# A nanobody against a Planctomycetota response regulator

The target was a response regulator transcription factor from Planctomycetota, or possibly one domain of it.

Target sequence: MSRLVVQEGQEVRLDNPPQSRLSTLSPRERELLRVLAKGMSLKEAATVLGISYKTADKQKASLMSKLDIHDRVELARYAIREGMVQP

The site was a largely helical surface where charged side chains bordered a nonpolar patch. The binder was a 120-residue nanobody, numbered sequentially rather than by an antibody scheme.

Starting nanobody: EVQLAESGGGLVEPGGSLRLSCAASGRISDFFGVGWGRQAPGKQRELVATILRNGFIFYVDSVKGRFTISRDNAKNTVYLQMNSLKPEDTAVYYCNAVSPSNLDPSGASWGQGTQVTVSS

This is the structural model for those sequences.
Amino acid sequence: MSRLVVQEGQEVRLDNPPQSRLSTLSPRERELLRVLAKGMSLKEAATVLGISYKTADKQKASLMSKLDIHDRVELARYAIREGMVQP
Amino acid sequence: EVQLAESGGGLVEPGGSLRLSCAASGRISDFFGVGWGRQAPGKQRELVATILRNGFIFYVDSVKGRFTISRDNAKNTVYLQMNSLKPEDTAVYYCNAVSPSNLDPSGASWGQGTQVTVSS
Repeated sequence: MSRLVVQEGQEVRLDNPPQSRLSTLSPRERELLRVLAKGMSLKEAATVLGISYKTADKQKASLMSKLDIHDRVELARYAIREGMVQP
Repeated sequence: EVQLAESGGGLVEPGGSLRLSCAASGRISDFFGVGWGRQAPGKQRELVATILRNGFIFYVDSVKGRFTISRDNAKNTVYLQMNSLKPEDTAVYYCNAVSPSNLDPSGASWGQGTQVTVSS
């Protein structure tokens, strides 16, 4: 049995690596998450990844669904929690 | 419609350095982004470094810390400084430019390429 315990100013992940939702992402989806979390717009992210805006939009929708994320703030918080970008 | 001409490729030993240049026929400040891709034998062409008009820079993980992209808008030139070269860096390197009016990858401009060979 696993649970997440979250406190202000602390991150506590009791059960992460084998069940990490990051493992459900394709390599392209993970890189898209990283560049969006750094502050690039979707157009900028598509350009640096060499994909069309339409493809980037589909991949963004896919990664957000896989992570159960609904907006940009959640995406940034998730990336910081998982150590993909610095707070 | 823009023409891109790469230079600076060659044969180098592992650990060596090369500096690639890309001369553009138009103003590089007008593009949404400029950068470099490479294609190794038997592989798909991949972007390796990009600098966006607003200054964001992106590198693929395999070259981070070893390659540095820069540009000189006055000379309409994009550079790629490649240090600590490895045999797996062997490829044809292409300059790339993305127009703000067409961000689709199929609409990007590419040069003719310059060969980089890192022999062990």

All structures and binding effects here were model predictions, and experiments might show otherwise. Every mutation was made in the nanobody, on the current lead, which at first was the starting design.

## Target Val48 and the CDR3 edge

Our calculations indicated that p.Gly33Leu with p.Phe58Leu strongly disfavored complex formation. No reliable pose emerged. Gly33 in CDR1 had made no steady target contact, while Phe58 in CDR2 had covered target Glu31, Val35, Val48 and Leu49. Crowding at position 33 or loss of the ring could have been responsible.

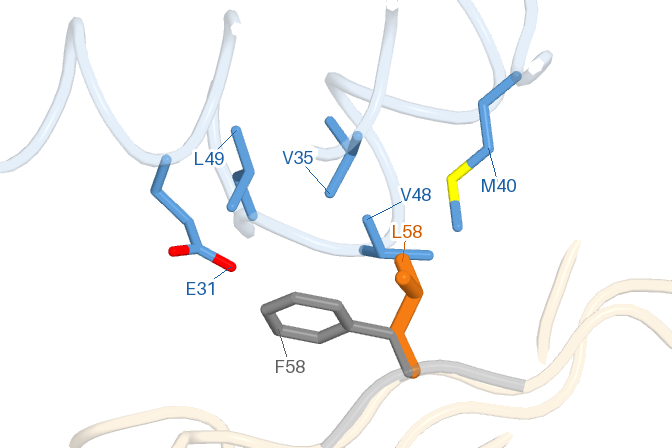
p.Phe58Leu overlaid on the earlier pose near target Val35, Val48 and Leu49, with the old side chain gray, the new one orange and target residues blue. Each close-up shows one of several predicted models, with close polar atoms joined by dashes; the description keeps to bonds found in a majority of the models.

Relative to the current lead, p.Phe58Trp with p.Leu103Lys was predicted to bind about the same. Trp58 kept target Val48 and Leu49, gave up Val35 and hydrogen-bonded to Glu31. In CDR3, Lys103 lost leucine's contact with target Lys43, and Pro105 left target Gly50, Ile51 and Ser52. Gains and losses may have cancelled, and neither mutation was kept.

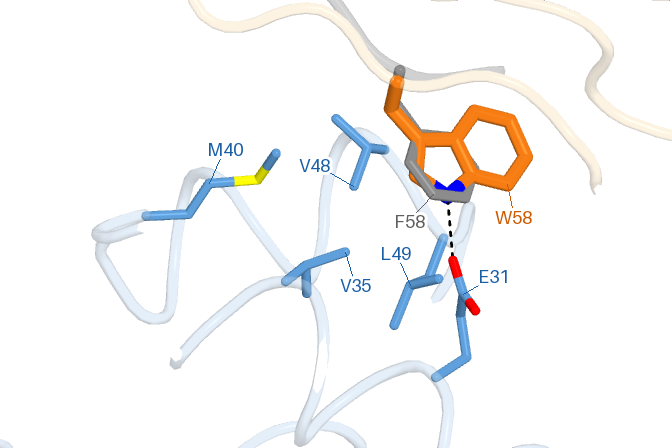
p.Phe58Trp beside target Glu31, Val35, Val48 and Leu49.

The design with p.Asp104Tyr was a better binder in the model and became the current lead. Asp104 in CDR3 had only grazed target Ser52, whereas Tyr104 lay against target Thr47 and Gly50. Glycine leaves backbone exposed for a flat ring to cover, which probably outweighed Pro105 losing its contacts with target Gly50, Ile51 and Ser52.

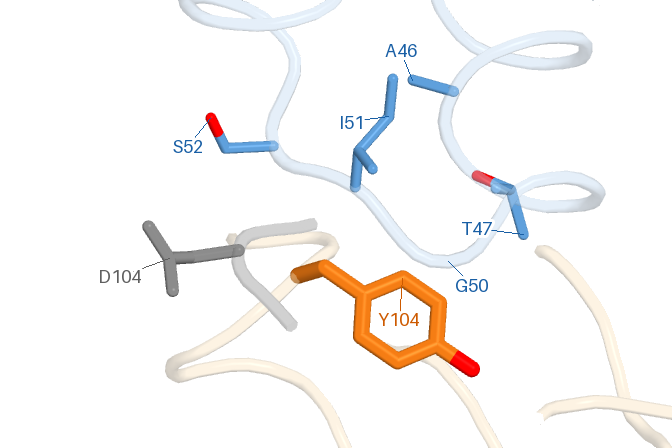
p.Asp104Tyr beside target Thr47, Gly50 and Ser52.

## The surface around target Glu44 and Thr47

For p.Phe32Leu with p.Leu52Trp, predicted affinity was far lower than the current lead's. Phe32 in CDR1 had rested on target Lys43, Glu44 and Thr47, and Leu52 in CDR2 on target Glu44, Thr47 and Val48. The variant had no dependable pose. Tryptophan may have been too bulky for this central spot, though the pair could not establish that.

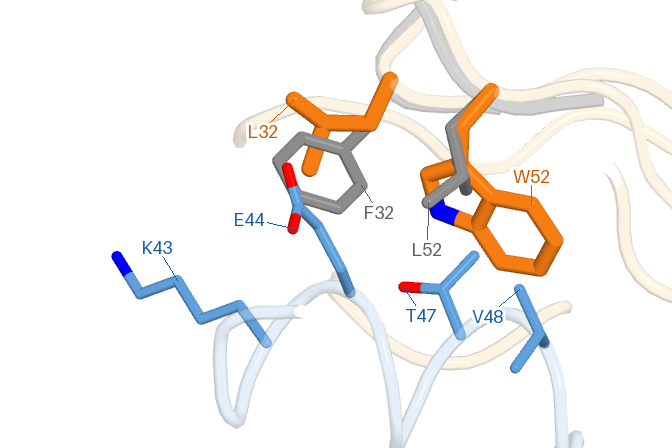
p.Leu52Trp and p.Phe32Leu overlaid on the earlier pose near target Lys43, Glu44, Thr47 and Val48.

In the model, p.Leu52Glu seemed to hurt binding severely, and the complex could not be placed with confidence. This single change showed that position 52 mattered. A carboxylate there would presumably face the like charge of target Glu44 and give up leucine's nonpolar fit against Thr47 and Val48.

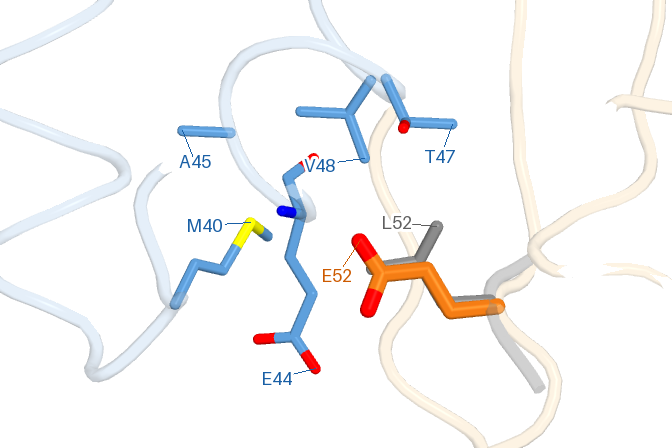
p.Leu52Glu overlaid on the earlier pose near target Glu44, Thr47 and Val48.

Calculations indicated that p.Phe32Trp with p.Leu103Trp weighed heavily against complex formation. Both original side chains had touched target Lys43, and no convincing pose remained. Two indoles around one lysine may have been too much bulk.

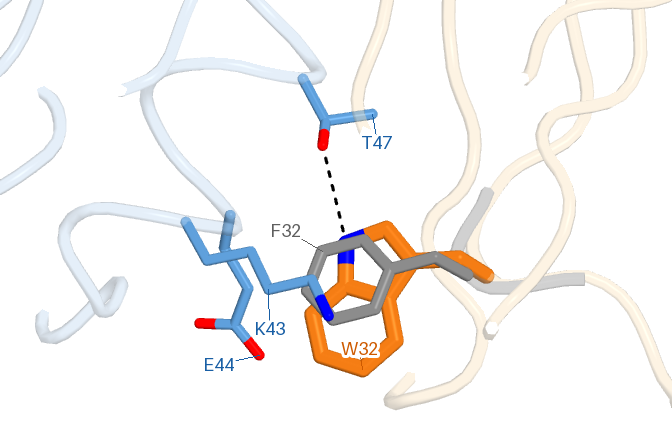
p.Phe32Trp with target Lys43, Glu44 and Thr47.

## The rim of the interface

Compared with the current lead, p.Gly33Leu with p.Tyr104Asp was expected to bind far worse. The pose became uncertain, and the reversion removed the ring from target Thr47 and Gly50. Since the starting design had docked with Asp104, suspicion fell on Leu33, which might have distorted CDR1.

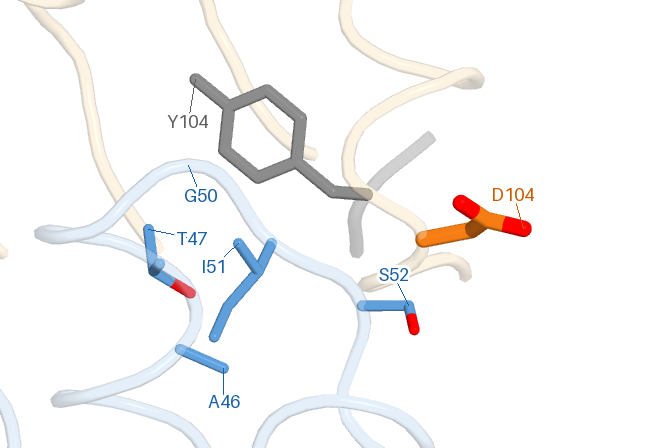
p.Tyr104Asp overlaid on the earlier pose near target Thr47, Gly50 and Ser52.

The p.Arg53Lys design showed essentially no change in computed binding and was not kept. Neither side chain at this CDR2 position touched the target steadily, and the swap preserved the positive charge.

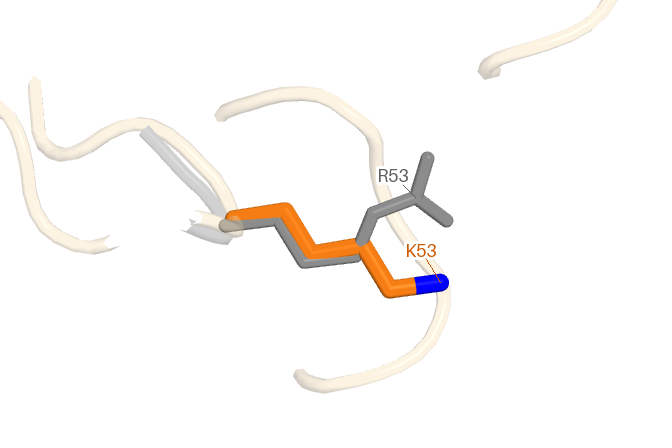
p.Arg53Lys, with no target residue near enough to be drawn.

With p.Tyr104His, modelled affinity fell far below the current lead's, and no trustworthy pose was found. A smaller, more polar ring might cover target Thr47 and Gly50 less well. The contacts did not explain so large a drop, however, because aspartate had been tolerated here.

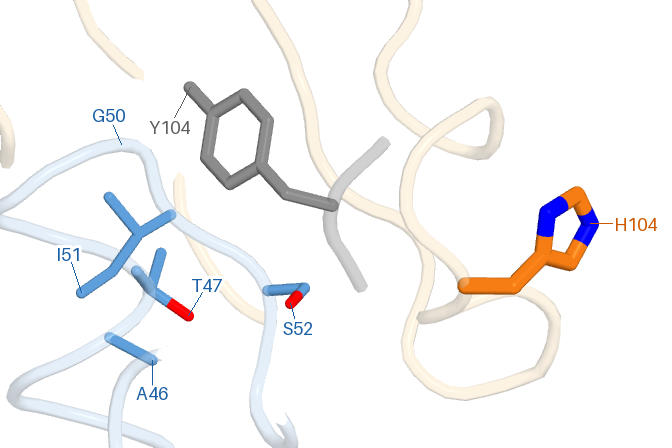
p.Tyr104His overlaid on the earlier pose near target Thr47, Gly50 and Ile51.

## CDR2 and its neighboring loops

The pair p.Phe56Tyr and p.Phe58Leu appeared very harmful to predicted binding, leaving no reliable pose. Phe56 in CDR2 had lain against target Met40 and Glu44, and Phe58 against target Val35, Val48 and Leu49. The added hydroxyl may have fitted poorly, or leucine may have covered too little of the patch. Leu58 had now appeared in two poor designs, though never alone.

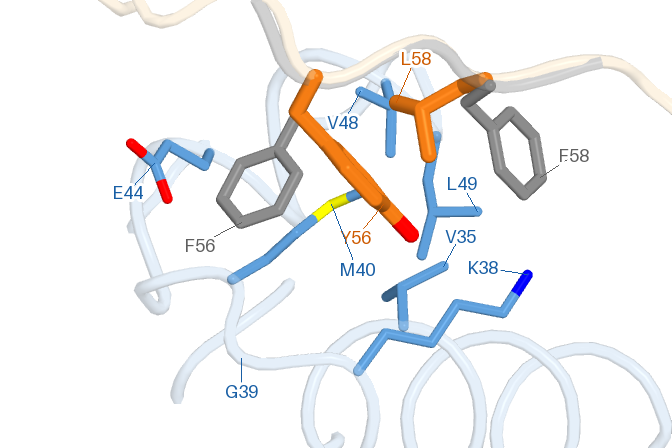
p.Phe58Leu and p.Phe56Tyr overlaid on the earlier pose near target Val35, Met40, Glu44, Val48 and Leu49.

Our calculations suggested that p.Leu52His with p.Tyr104Leu greatly disfavored the complex. Both original residues had leaned on target Thr47, and the variant did not dock convincingly. Histidine brought polarity next to target Val48, while leucine offered no flat face to Gly50. Either could have caused the loss.

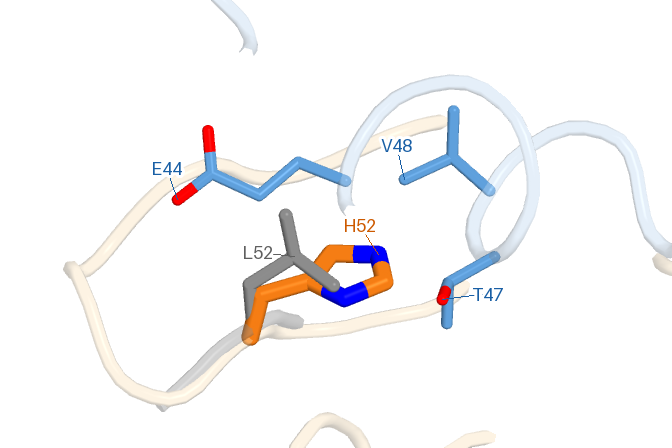
p.Leu52His overlaid on the earlier pose near target Glu44, Thr47 and Val48.

Against the current lead, p.Leu52Pro with p.Phe56Gln was predicted to bind much worse. Its pose was unresolved. Proline could have disturbed the CDR2 strand and fallen short of target Thr47 and Val48, while glutamine put a polar group where phenylalanine had met target Met40.

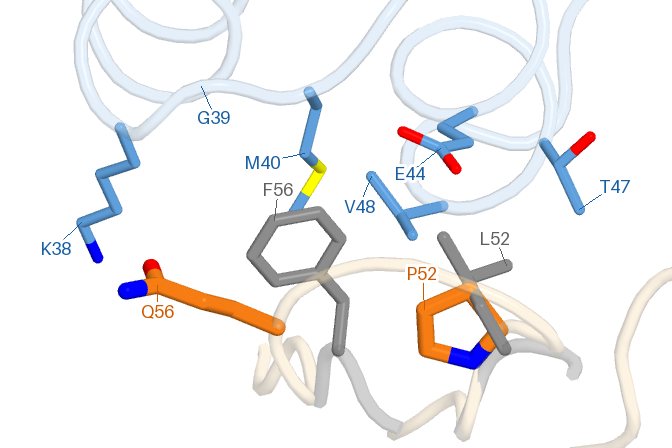
p.Leu52Pro and p.Phe56Gln overlaid on the earlier pose near target Met40, Glu44, Thr47 and Val48.

Combining p.Phe32Gly with p.Ile57Asp gave a far worse binder in the model, without a credible pose. Glycine removed the side chain that had covered target Lys43, Glu44 and Thr47. Ile57 had made no steady target contact, but aspartate there could have unsettled CDR2.

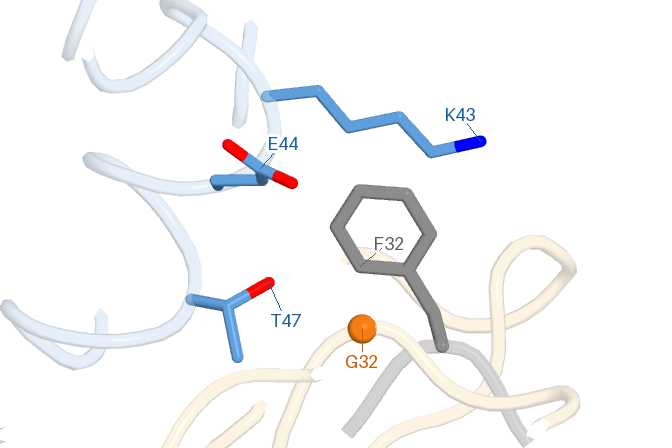
p.Phe32Gly with target Lys43, Glu44 and Thr47.

For p.Phe32Leu with p.Phe56Met, predicted affinity was higher, and this design became the current lead. Leu32 kept target Lys43 and Glu44 but lost Thr47, and Met56 retained only target Met40. Elsewhere, Leu52 reached target Met40, Leu103 reached target Tyr53, and the Pro100 backbone hydrogen-bonded to target Lys43. Slimmer side chains may have let the loops settle closer, though neither mutation could be credited alone. The result also implicated Trp52 in the earlier Leu32 design.

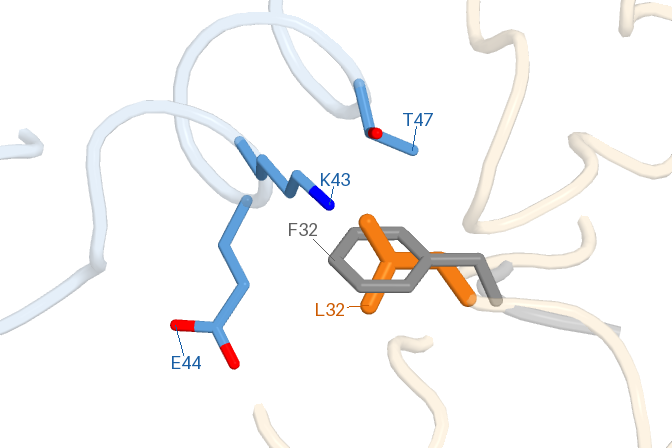
p.Phe32Leu beside target Lys43, Glu44 and Thr47.

The pair p.Leu32Ile and p.Phe58His seemed to help modelled binding and was carried forward. Ile32 regained target Thr47 while holding Lys43 and Glu44. His58 gave up target Val35 and Leu49, stayed on Val48 and hydrogen-bonded to Glu31. Like tryptophan, histidine offered a ring with a donor for that carboxylate, but its share of the gain was not isolated.

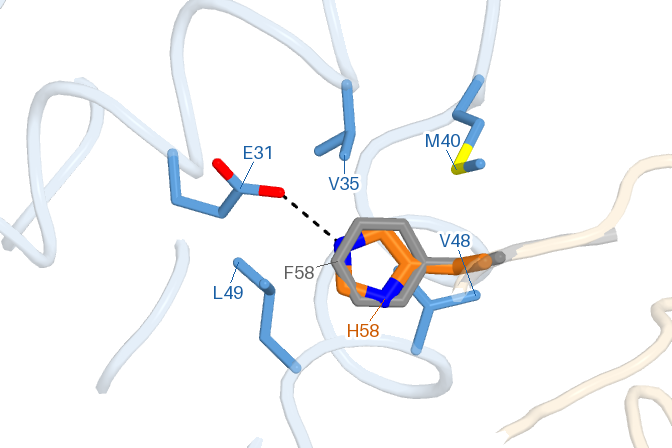
p.Phe58His beside target Glu31, Val35, Val48 and Leu49.

Calculations indicated that p.Leu52Arg with p.Met56Leu sharply disfavored complex formation. No dependable pose was obtained. Leu52 had sat among target Met40, Glu44, Thr47 and Val48, a space probably too tight and nonpolar for arginine despite the nearby acid. Branched Leu56 might also have fitted target Met40 less well than methionine.

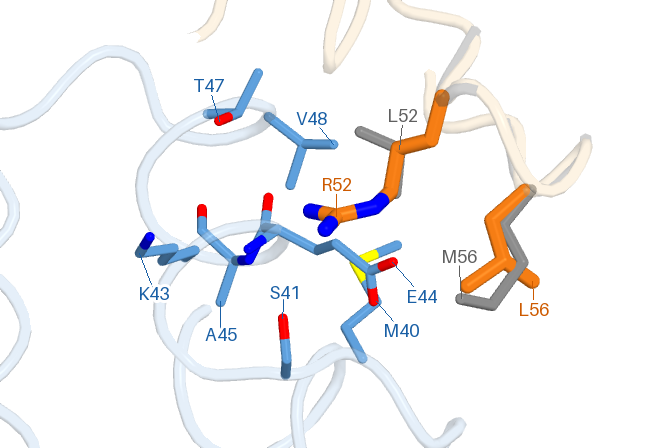
p.Leu52Arg and p.Met56Leu overlaid on the earlier pose near target Met40, Glu44, Thr47 and Val48.

## The whole interface

The best design carried p.Phe32Ile, p.Phe56Met, p.Phe58His and p.Asp104Tyr. It was predicted to bind far better than the start, with a confidently modelled interface.

Final nanobody: EVQLAESGGGLVEPGGSLRLSCAASGRISDFIGVGWGRQAPGKQRELVATILRNGMIHYVDSVKGRFTISRDNAKNTVYLQMNSLKPEDTAVYYCNAVSPSNLYPSGASWGQGTQVTVSS

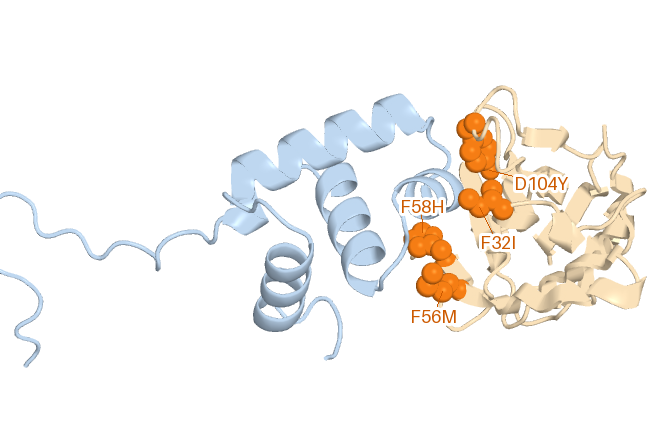
The final complex, with the target pale blue, the binder pale orange and the side chains that differ from the start as orange spheres.

The predictions favored nonpolar coverage of target Met40, Thr47 and Val48, with leucine at binder position 52 in the center. Around it, they favored medium-sized hydrophobic side chains: Ile32 against target Lys43, Glu44 and Thr47, Met56 against target Met40, and Leu103 against target Lys43 and Tyr53. They preferred Tyr104 over target Thr47, Gly50 and Ile51, and a ring at position 58 against target Val48.

Hydrogen bonds in the favored design ran from His58 to target Glu31, from Asn54 to target Glu44, and from the Pro100 backbone to target Lys43. Binder Leu47, Thr50 and Val98 added packing but were never varied.

The predictions argued against every replacement tried for Leu52, most directly glutamate, and against histidine at 104. On weaker evidence from paired mutations, they also disfavored leucine at 33 or 58, tryptophan or glycine at 32, and polar groups at 56.